Fitting a nanobody to a charged surface on Q9YBD5

A site that mixes acidic, basic and nonpolar side chains sets a binder a difficult chemical problem. Covering nonpolar surface is favorable, but stripping water from a neighboring charge is costly unless the binder supplies a partner for it. The protein with UniProt accession Q9YBD5 presents such a site to a nanobody of 119 residues. All structures here are computed models of the two proteins together, and all outcomes are predicted from them rather than measured.

Target sequence: MEGEGLLVRKIRSGVVIDHIPPGRAFTMLKALGLLPPRGYRWRIAVVINAESSKLGRKDILKIEGYKPRQRDLEVLGIIAPGATFNVIEDYKVVEKVKLKLPEESQGVLRCPNPTCITRKEREKAVSKMVLVSQDPPAYRCVYCGTTVMGDEIHDLISP

Starting nanobody: EVQLVESGGGVVQPGGSLRLSCAASGFWFSEQAMSWVRQAPGKGPEWVSSIYSNSGRTMYADSVKGRFTISRDNSKNTLYLQMNSLRPEDTALYYCAKDRHSWEKHDWSSQGTLVTVSS

Predicted complex (target, then binder):
């Protein structure tokens, strides 16, 4: 929604992530490595607890000049499935994507079991976590069968 | 800069208790899953316990389940480990760290706190 107030100006280019469930904007920044000091390369605006016709309340994240990698899109989809990812050029939305939970994750979500073979560097096994539920979100490790669900998934995103 | 300072170690008899603390600074502690790791003399690092940032879910190594309790106070940026029913095999240098993929390499920079369980 344009004109949602004067808290944050429109950006010329970069990314706007809208319809973020309340409380997850900083989780996104941390998982993308965009919190200070690393995040000082980008102009970042965060709107917390804004009104939303879709959700009642939402967070909004605006990152000027940011061009996410494919891994970043997977991470964002894990943290805020259903959020709207907008690519901005010349103050206009040129691409809009609904973020979704990936069906599987290799090397991005680590296994929740600290003794899993994928958590041992000598074994060289890369984590593979498969989606087993959309709501609530849940993933299962293909090696040891351990399942993680809900917000706990966010603690398993590899840096 | 990230700093993690452990305290609360000491000498205790078998069956005794100690409470370890870890003061954290230089990062978003409340958004970070945290762990306790120990290293006995002459041995490699051993994961002890972890606590998630959002859910507060706790996990323990089999060797300490039922005896140790991990907790955190996000308002004070502090991680704790309550150790009860201590055994001689719990003797080690205890470190707190950001939770991570593997504990096989010692690449954390904190000094740790020494726990010695002996008669």
């Amino acid at each position: 929604m344009e004109g949602e107030g004067l808290l944050v100006r429109k950006i010329r280019s970069g990314v706007v992530i809208d319809h973020i469930p309340p409380g997850r904007a900083f989780t996104m920044l941390k998982a993308l490595g965009l919190l200070p000091p690393r995040g000082y390369r980008w102009r970042i605006a965060v709107v917390i607890n804004a009104e939303s016709s879709k959700l009642g309340r939402k967070d909004i994240l605006k990152i000027e000049g940011y061009k996410p990698r494919q891994r970043d899109l997977e991470v964002l989809g894990i943290i805020a499935p259903g959020a709207t990812f907008n690519v901005i050029e010349d103050y206009k939305v040129v691409e809009k994507v609904k973020l979704k939970l990936p069906e599987e994750s290799q090397g991005v979500l680590r296994c929740p079991n600290p003794t899993c073979i994928t958590r041992k560097e000598r074994e060289k096994a890369v984590s593979k976590m498969v989606l087993v539920s959309q709501d609530p979100p849940a993933y299962r490790c293909v090696y040891c069968g351990t399942t993680v669900m809900g917000d706990e998934i966010h603690d398993l995103i590899s840096p | 800069e990230v700093q993690l300072v452990e305290s609360g170690g000491g000498v205790v008899q078998p069956g005794g208790s100690l409470r370890l603390s870890c003061a954290a600074s230089g990062f978003w502690f409340s958004e970070q899953a945290m762990s306790w790791v120990r290293q006995a003399p002459g041995k490699g690092p051993e994961w002890v316990s972890s606590i998630y940032s959002n859910s507060g879910r706790t996990m323990y190594a089999d060797s300490v389940k039922g005896r140790f309790t991990i907790s955190r106070d996000n308002s004070k940026n502090t991680l704790y480990l309550q150790m009860n029913s201590l055994r001689p095999e719990d003797t080690a240098l205890y470190y707190c760290a950001k939770d991570r993929h593997s504990w096989e390499k010692h690449d954390w920079s904190s000094q740790g706190t020494l726990v010695t369980v002996s008669s």

Residues are numbered sequentially along each chain, without an antibody numbering scheme. In the starting model, nanobody residues W28, E31 and Q32 meet the target around F26, T27, K30 and L35. The nanobody loop from Y52 to R57 faces an acidic target helix bearing D151, E152 and D155, while the loop from D99 to E104 lies by target R110, R119 and E121. Each step makes one mutation in the incumbent, the best design so far.

Step 1 is Q32->W, which, judged against the starting design, confers essentially no change in predicted binding. Tryptophan rests against target K30 as glutamine does, and contacts elsewhere are both gained and lost. The larger side chain finds no additional partner, and Q32 stays.

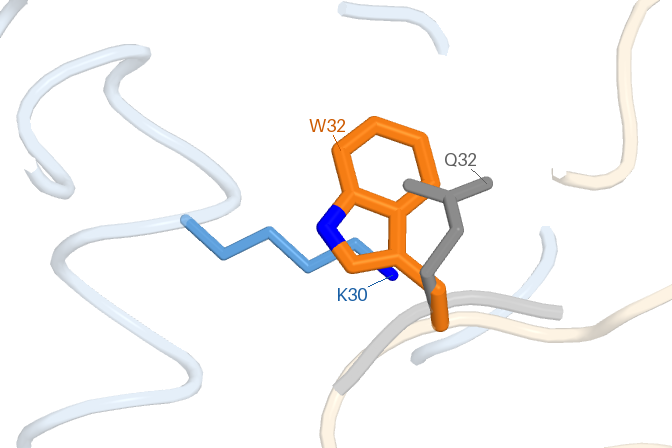
Q32->W beside target K30, with the old side chain in gray, the new one in orange and the target residue in blue. These views use one predicted model apiece and draw its polar contacts as dashes; the discussion ignores those that don't recur across predictions.

Step 2, E31->F, is a predicted setback. Glutamate hydrogen bonds to target T27 and lies against K30, to which its backbone also bonds. Phenylalanine cannot make the side-chain hydrogen bond, which may explain the loss, but the mutant complex is too uncertain for its contacts to be read.

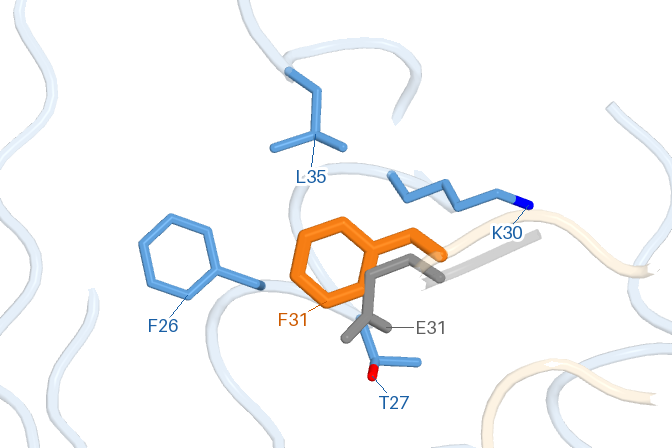
E31->F with target F26, T27, K30 and L35.

In step 3, the effect of Q32->H on modeled binding is a large reduction. Glutamine touches target K30, whereas the histidine variant cannot be placed reliably on the target. Size alone is an unlikely cause, since tryptophan is tolerated, and the contacts offer no explanation.

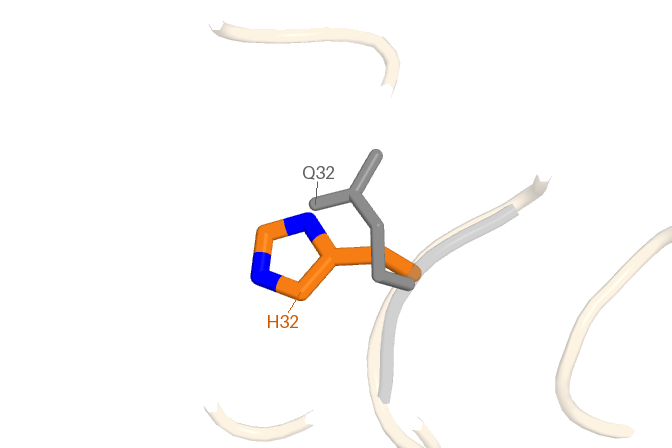
Q32->H, with the old binder superimposed on the new pose and no target residue near enough to draw.

In step 4, Q32->Y confers slightly better predicted binding than the incumbent's. Tyrosine keeps the contact with target K30, while its neighbor E31 shifts its packing from K30 to L35. A ring may suit the hydrocarbon stem of lysine, but the tryptophan and histidine results show that not every ring helps. Y32 is carried forward.

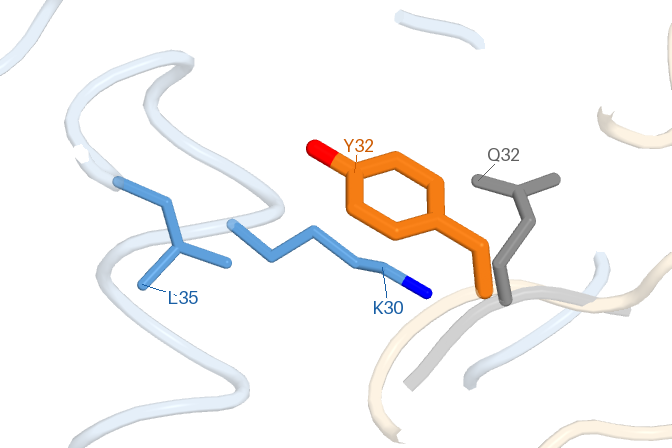
Q32->Y with target K30 and L35.

Step 5, R57->Q, amounts to a large predicted setback. Arginine lies against target E152 and forms a salt bridge with it, and with glutamine no dependable binding arrangement emerges. A shorter, neutral side chain presumably cannot replace that charge pair at the acidic helix.

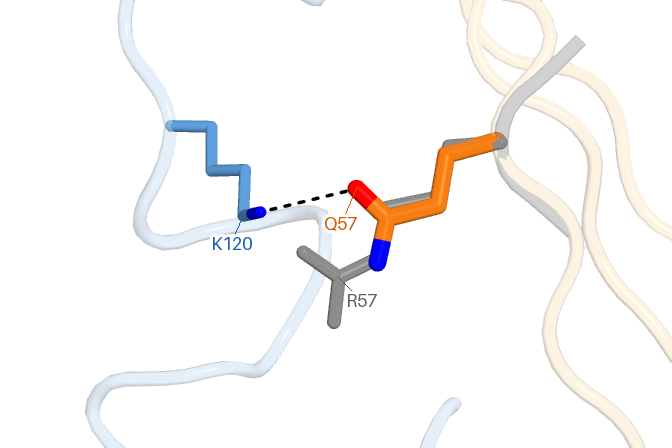
R57->Q with target K120, the old binder superimposed on the new pose.

In step 6, the computed effect of Y52->R is a large reduction in binding. Tyrosine lies across target E152 and D155, while the arginine variant has no well-defined position on the target. A positive charge might seem ideal beside two carboxylates, but the result suggests that the shape of the ring matters more here.

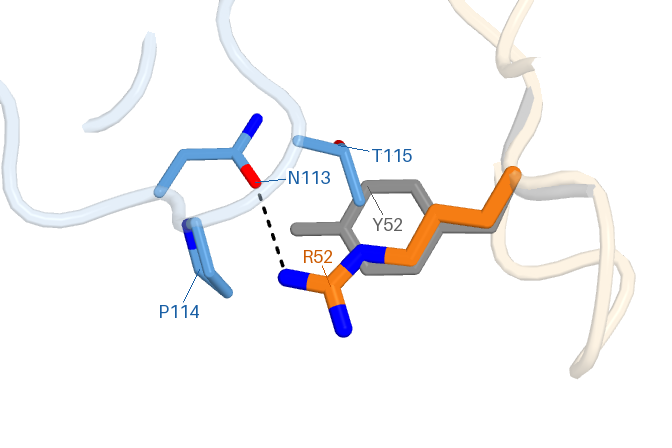
Y52->R with target N113, P114 and T115, the old binder superimposed on the new pose.

Step 7 makes R100->Q, which, judged against the incumbent, diminishes predicted binding. In the incumbent, the backbone of R100 hydrogen bonds to target R110 and R119. Glutamine retains only the bond to R119, and nanobody A33 loses contact with target D155. New hydrogen bonds from nanobody N54 to D155 apparently do not compensate.

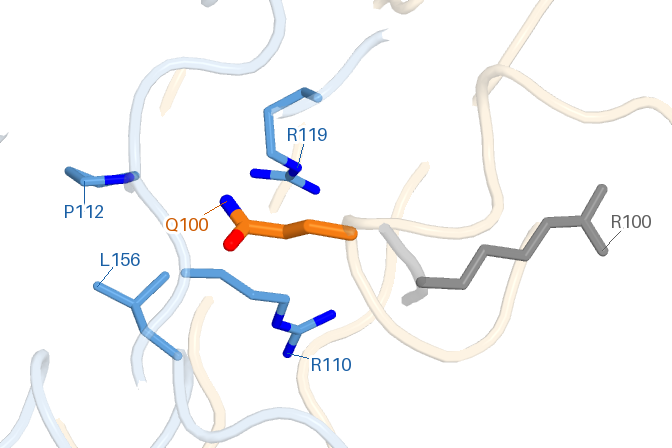
R100->Q with target R110, P112, R119 and L156.

Step 8, R100->F, is a predicted improvement. Phenylalanine also keeps only the backbone bond to target R119, but it settles against D155 and L156, and nanobody W103 reaches target P114. Some packing by nanobody E31 and H101 is lost. Because glutamine removes the same positive charge without benefit, the gain probably comes from the ring covering nonpolar surface. F100 joins Y32 in the incumbent.

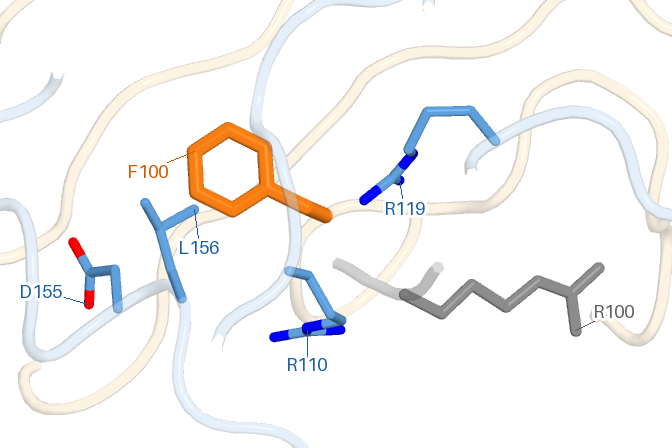
R100->F with target R110, R119, D155 and L156.

In step 9, the effect of H101->S on predicted binding is about neutral. Both residues hydrogen bond to target R119 through the backbone, so the histidine ring seems to contribute little. A new salt bridge from nanobody E104 to target R122 brings no clear advantage, and H101 stays.

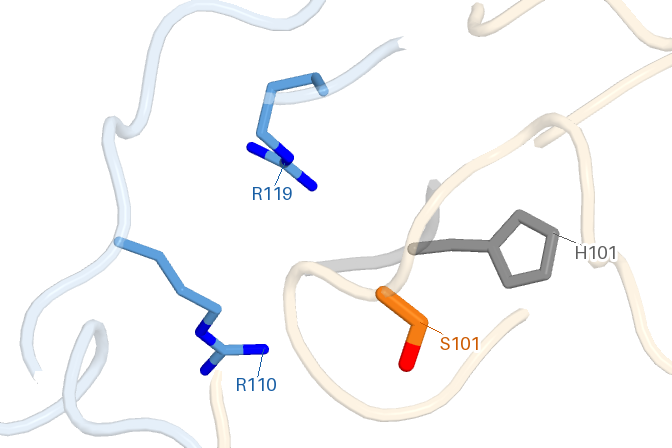
H101->S with target R110 and R119.

In step 10, Y52->S confers greatly diminished binding in the prediction. The mutation removes the ring that covers target E152 and D155, and the resulting complex cannot be modeled with confidence. Serine retains a hydroxyl but has little reach. Together with the arginine result, this suggests that the broad, flat side chain is what suits the helix.

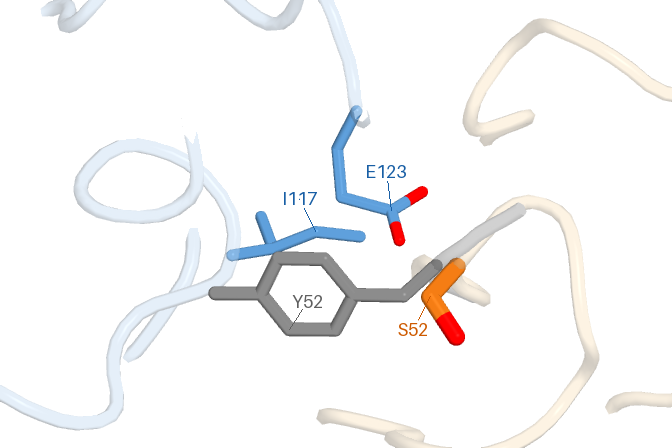
Y52->S with target I117 and E123, the old binder superimposed on the new pose.

Step 11, Y32->E, is a computed setback. Glutamate keeps the contact with target K30 and adds a salt bridge to it, and nanobody K105 pairs with target E121. However, nanobody W28, R57 and W103 lose their packing against target P36, E152 and P114, respectively. Exposed salt bridges often yield little because water already stabilizes both charges, and here they may not repay the lost packing.

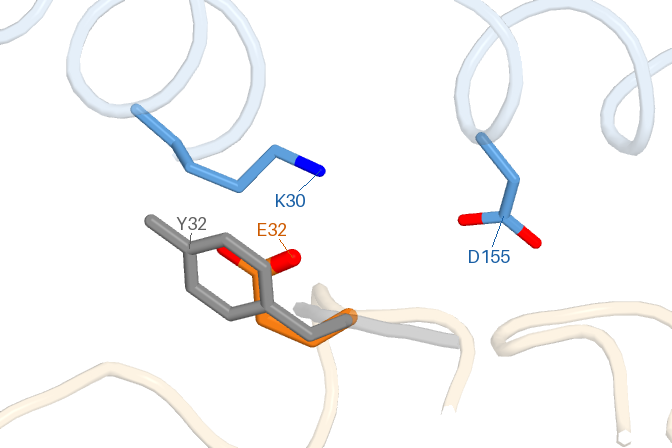
Y32->E with target K30 and D155.

In step 12, the effect of H101->W on predicted binding is a large improvement. The backbone bond to target R119 gives way to packing against R110 and L156. Nanobody F100 gains contact with target P112, E31 packs against target T27, and E104 replaces D99 as the salt-bridge partner of target R110, although nanobody R57 and W103 each lose some packing. An indole suits both a leucine and the long side chain of an arginine, so it plausibly extends the patch covered by F100. W101 is carried forward.

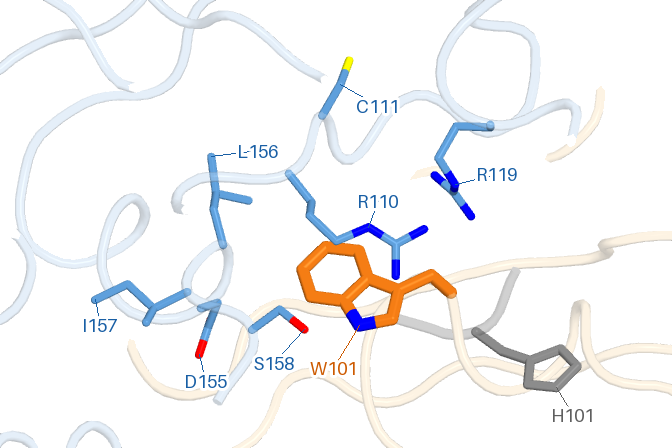
H101->W with target residues including R110, R119, D155 and L156.

Step 13 makes R57->L, which, judged against the new incumbent, sharply diminishes expected binding. Arginine still forms its salt bridge with target E152, and the leucine variant yields no trustworthy complex. Polar and nonpolar replacements both fare badly, which points to the charge and reach of arginine as the useful properties.

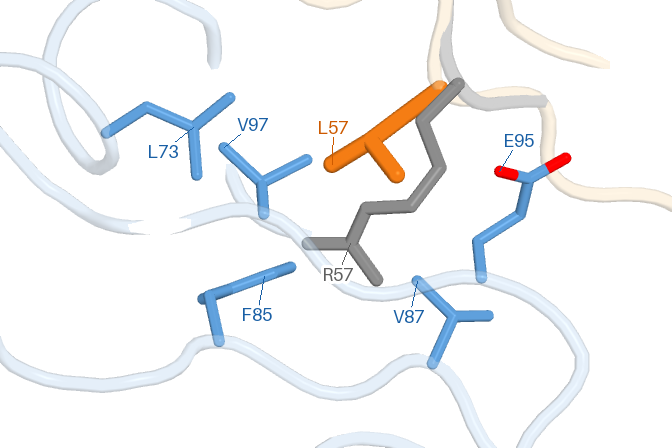
R57->L with target L73, F85, V87, E95 and V97, the old binder superimposed on the new pose.

Step 14, W101->Q, is a large predicted setback. Glutamine recovers the backbone bond to target R119 but gives up the packing against R110 and L156. Nanobody F100 leaves target P112, and the salt bridge to R110 passes from E104 back to D99. This reversal supports the inference that the indole organizes the surrounding loop, and W101 stays.

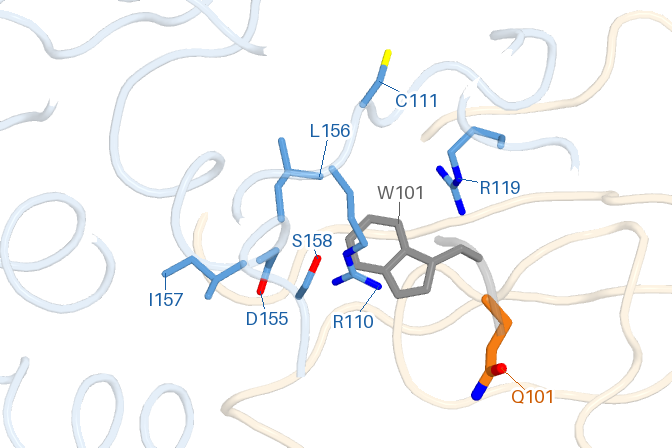
W101->Q with target residues including R110, R119, D155 and L156.

The best design overall combines Q32->Y, R100->F and H101->W. It is predicted to bind far better than the starting nanobody, and its interface is modeled with confidence.

Final nanobody: EVQLVESGGGVVQPGGSLRLSCAASGFWFSEYAMSWVRQAPGKGPEWVSSIYSNSGRTMYADSVKGRFTISRDNSKNTLYLQMNSLRPEDTALYYCAKDFWSWEKHDWSSQGTLVTVSS

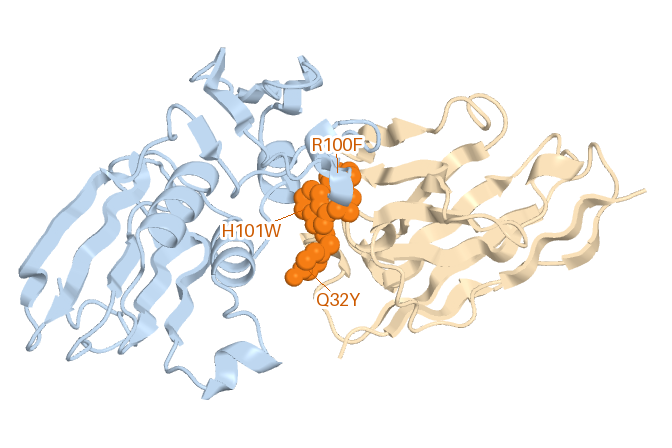
The whole final complex, with the target in pale blue, the nanobody in pale orange and the side chains of Y32, F100 and W101 as orange spheres.

Against this target, the predictions favor large aromatic side chains beside a few well-placed charges. Nanobody F100 and W101 cover the surface formed by target R110, P112, D155 and L156, with E104 pairing with target R110 and R119. At the acidic helix, they favor tyrosine at nanobody position 52 and arginine at 57, accompanied by hydrogen bonds from S53 and S55. Near target T27 and K30, they favor a hydrogen-bonding glutamate at position 31 and, slightly, tyrosine at 32. Nanobody W28, A33, W47 and M59 add packing, though these positions are untested, as are 53, 55 and 104.

The predictions argue against glutamine at 100 or 101, removing the ring at 52 or the charge at 57, phenylalanine at 31, and histidine or glutamate at 32. In particular, they do not favor trading a well-packed ring for a charge merely because the opposite charge lies nearby on the target.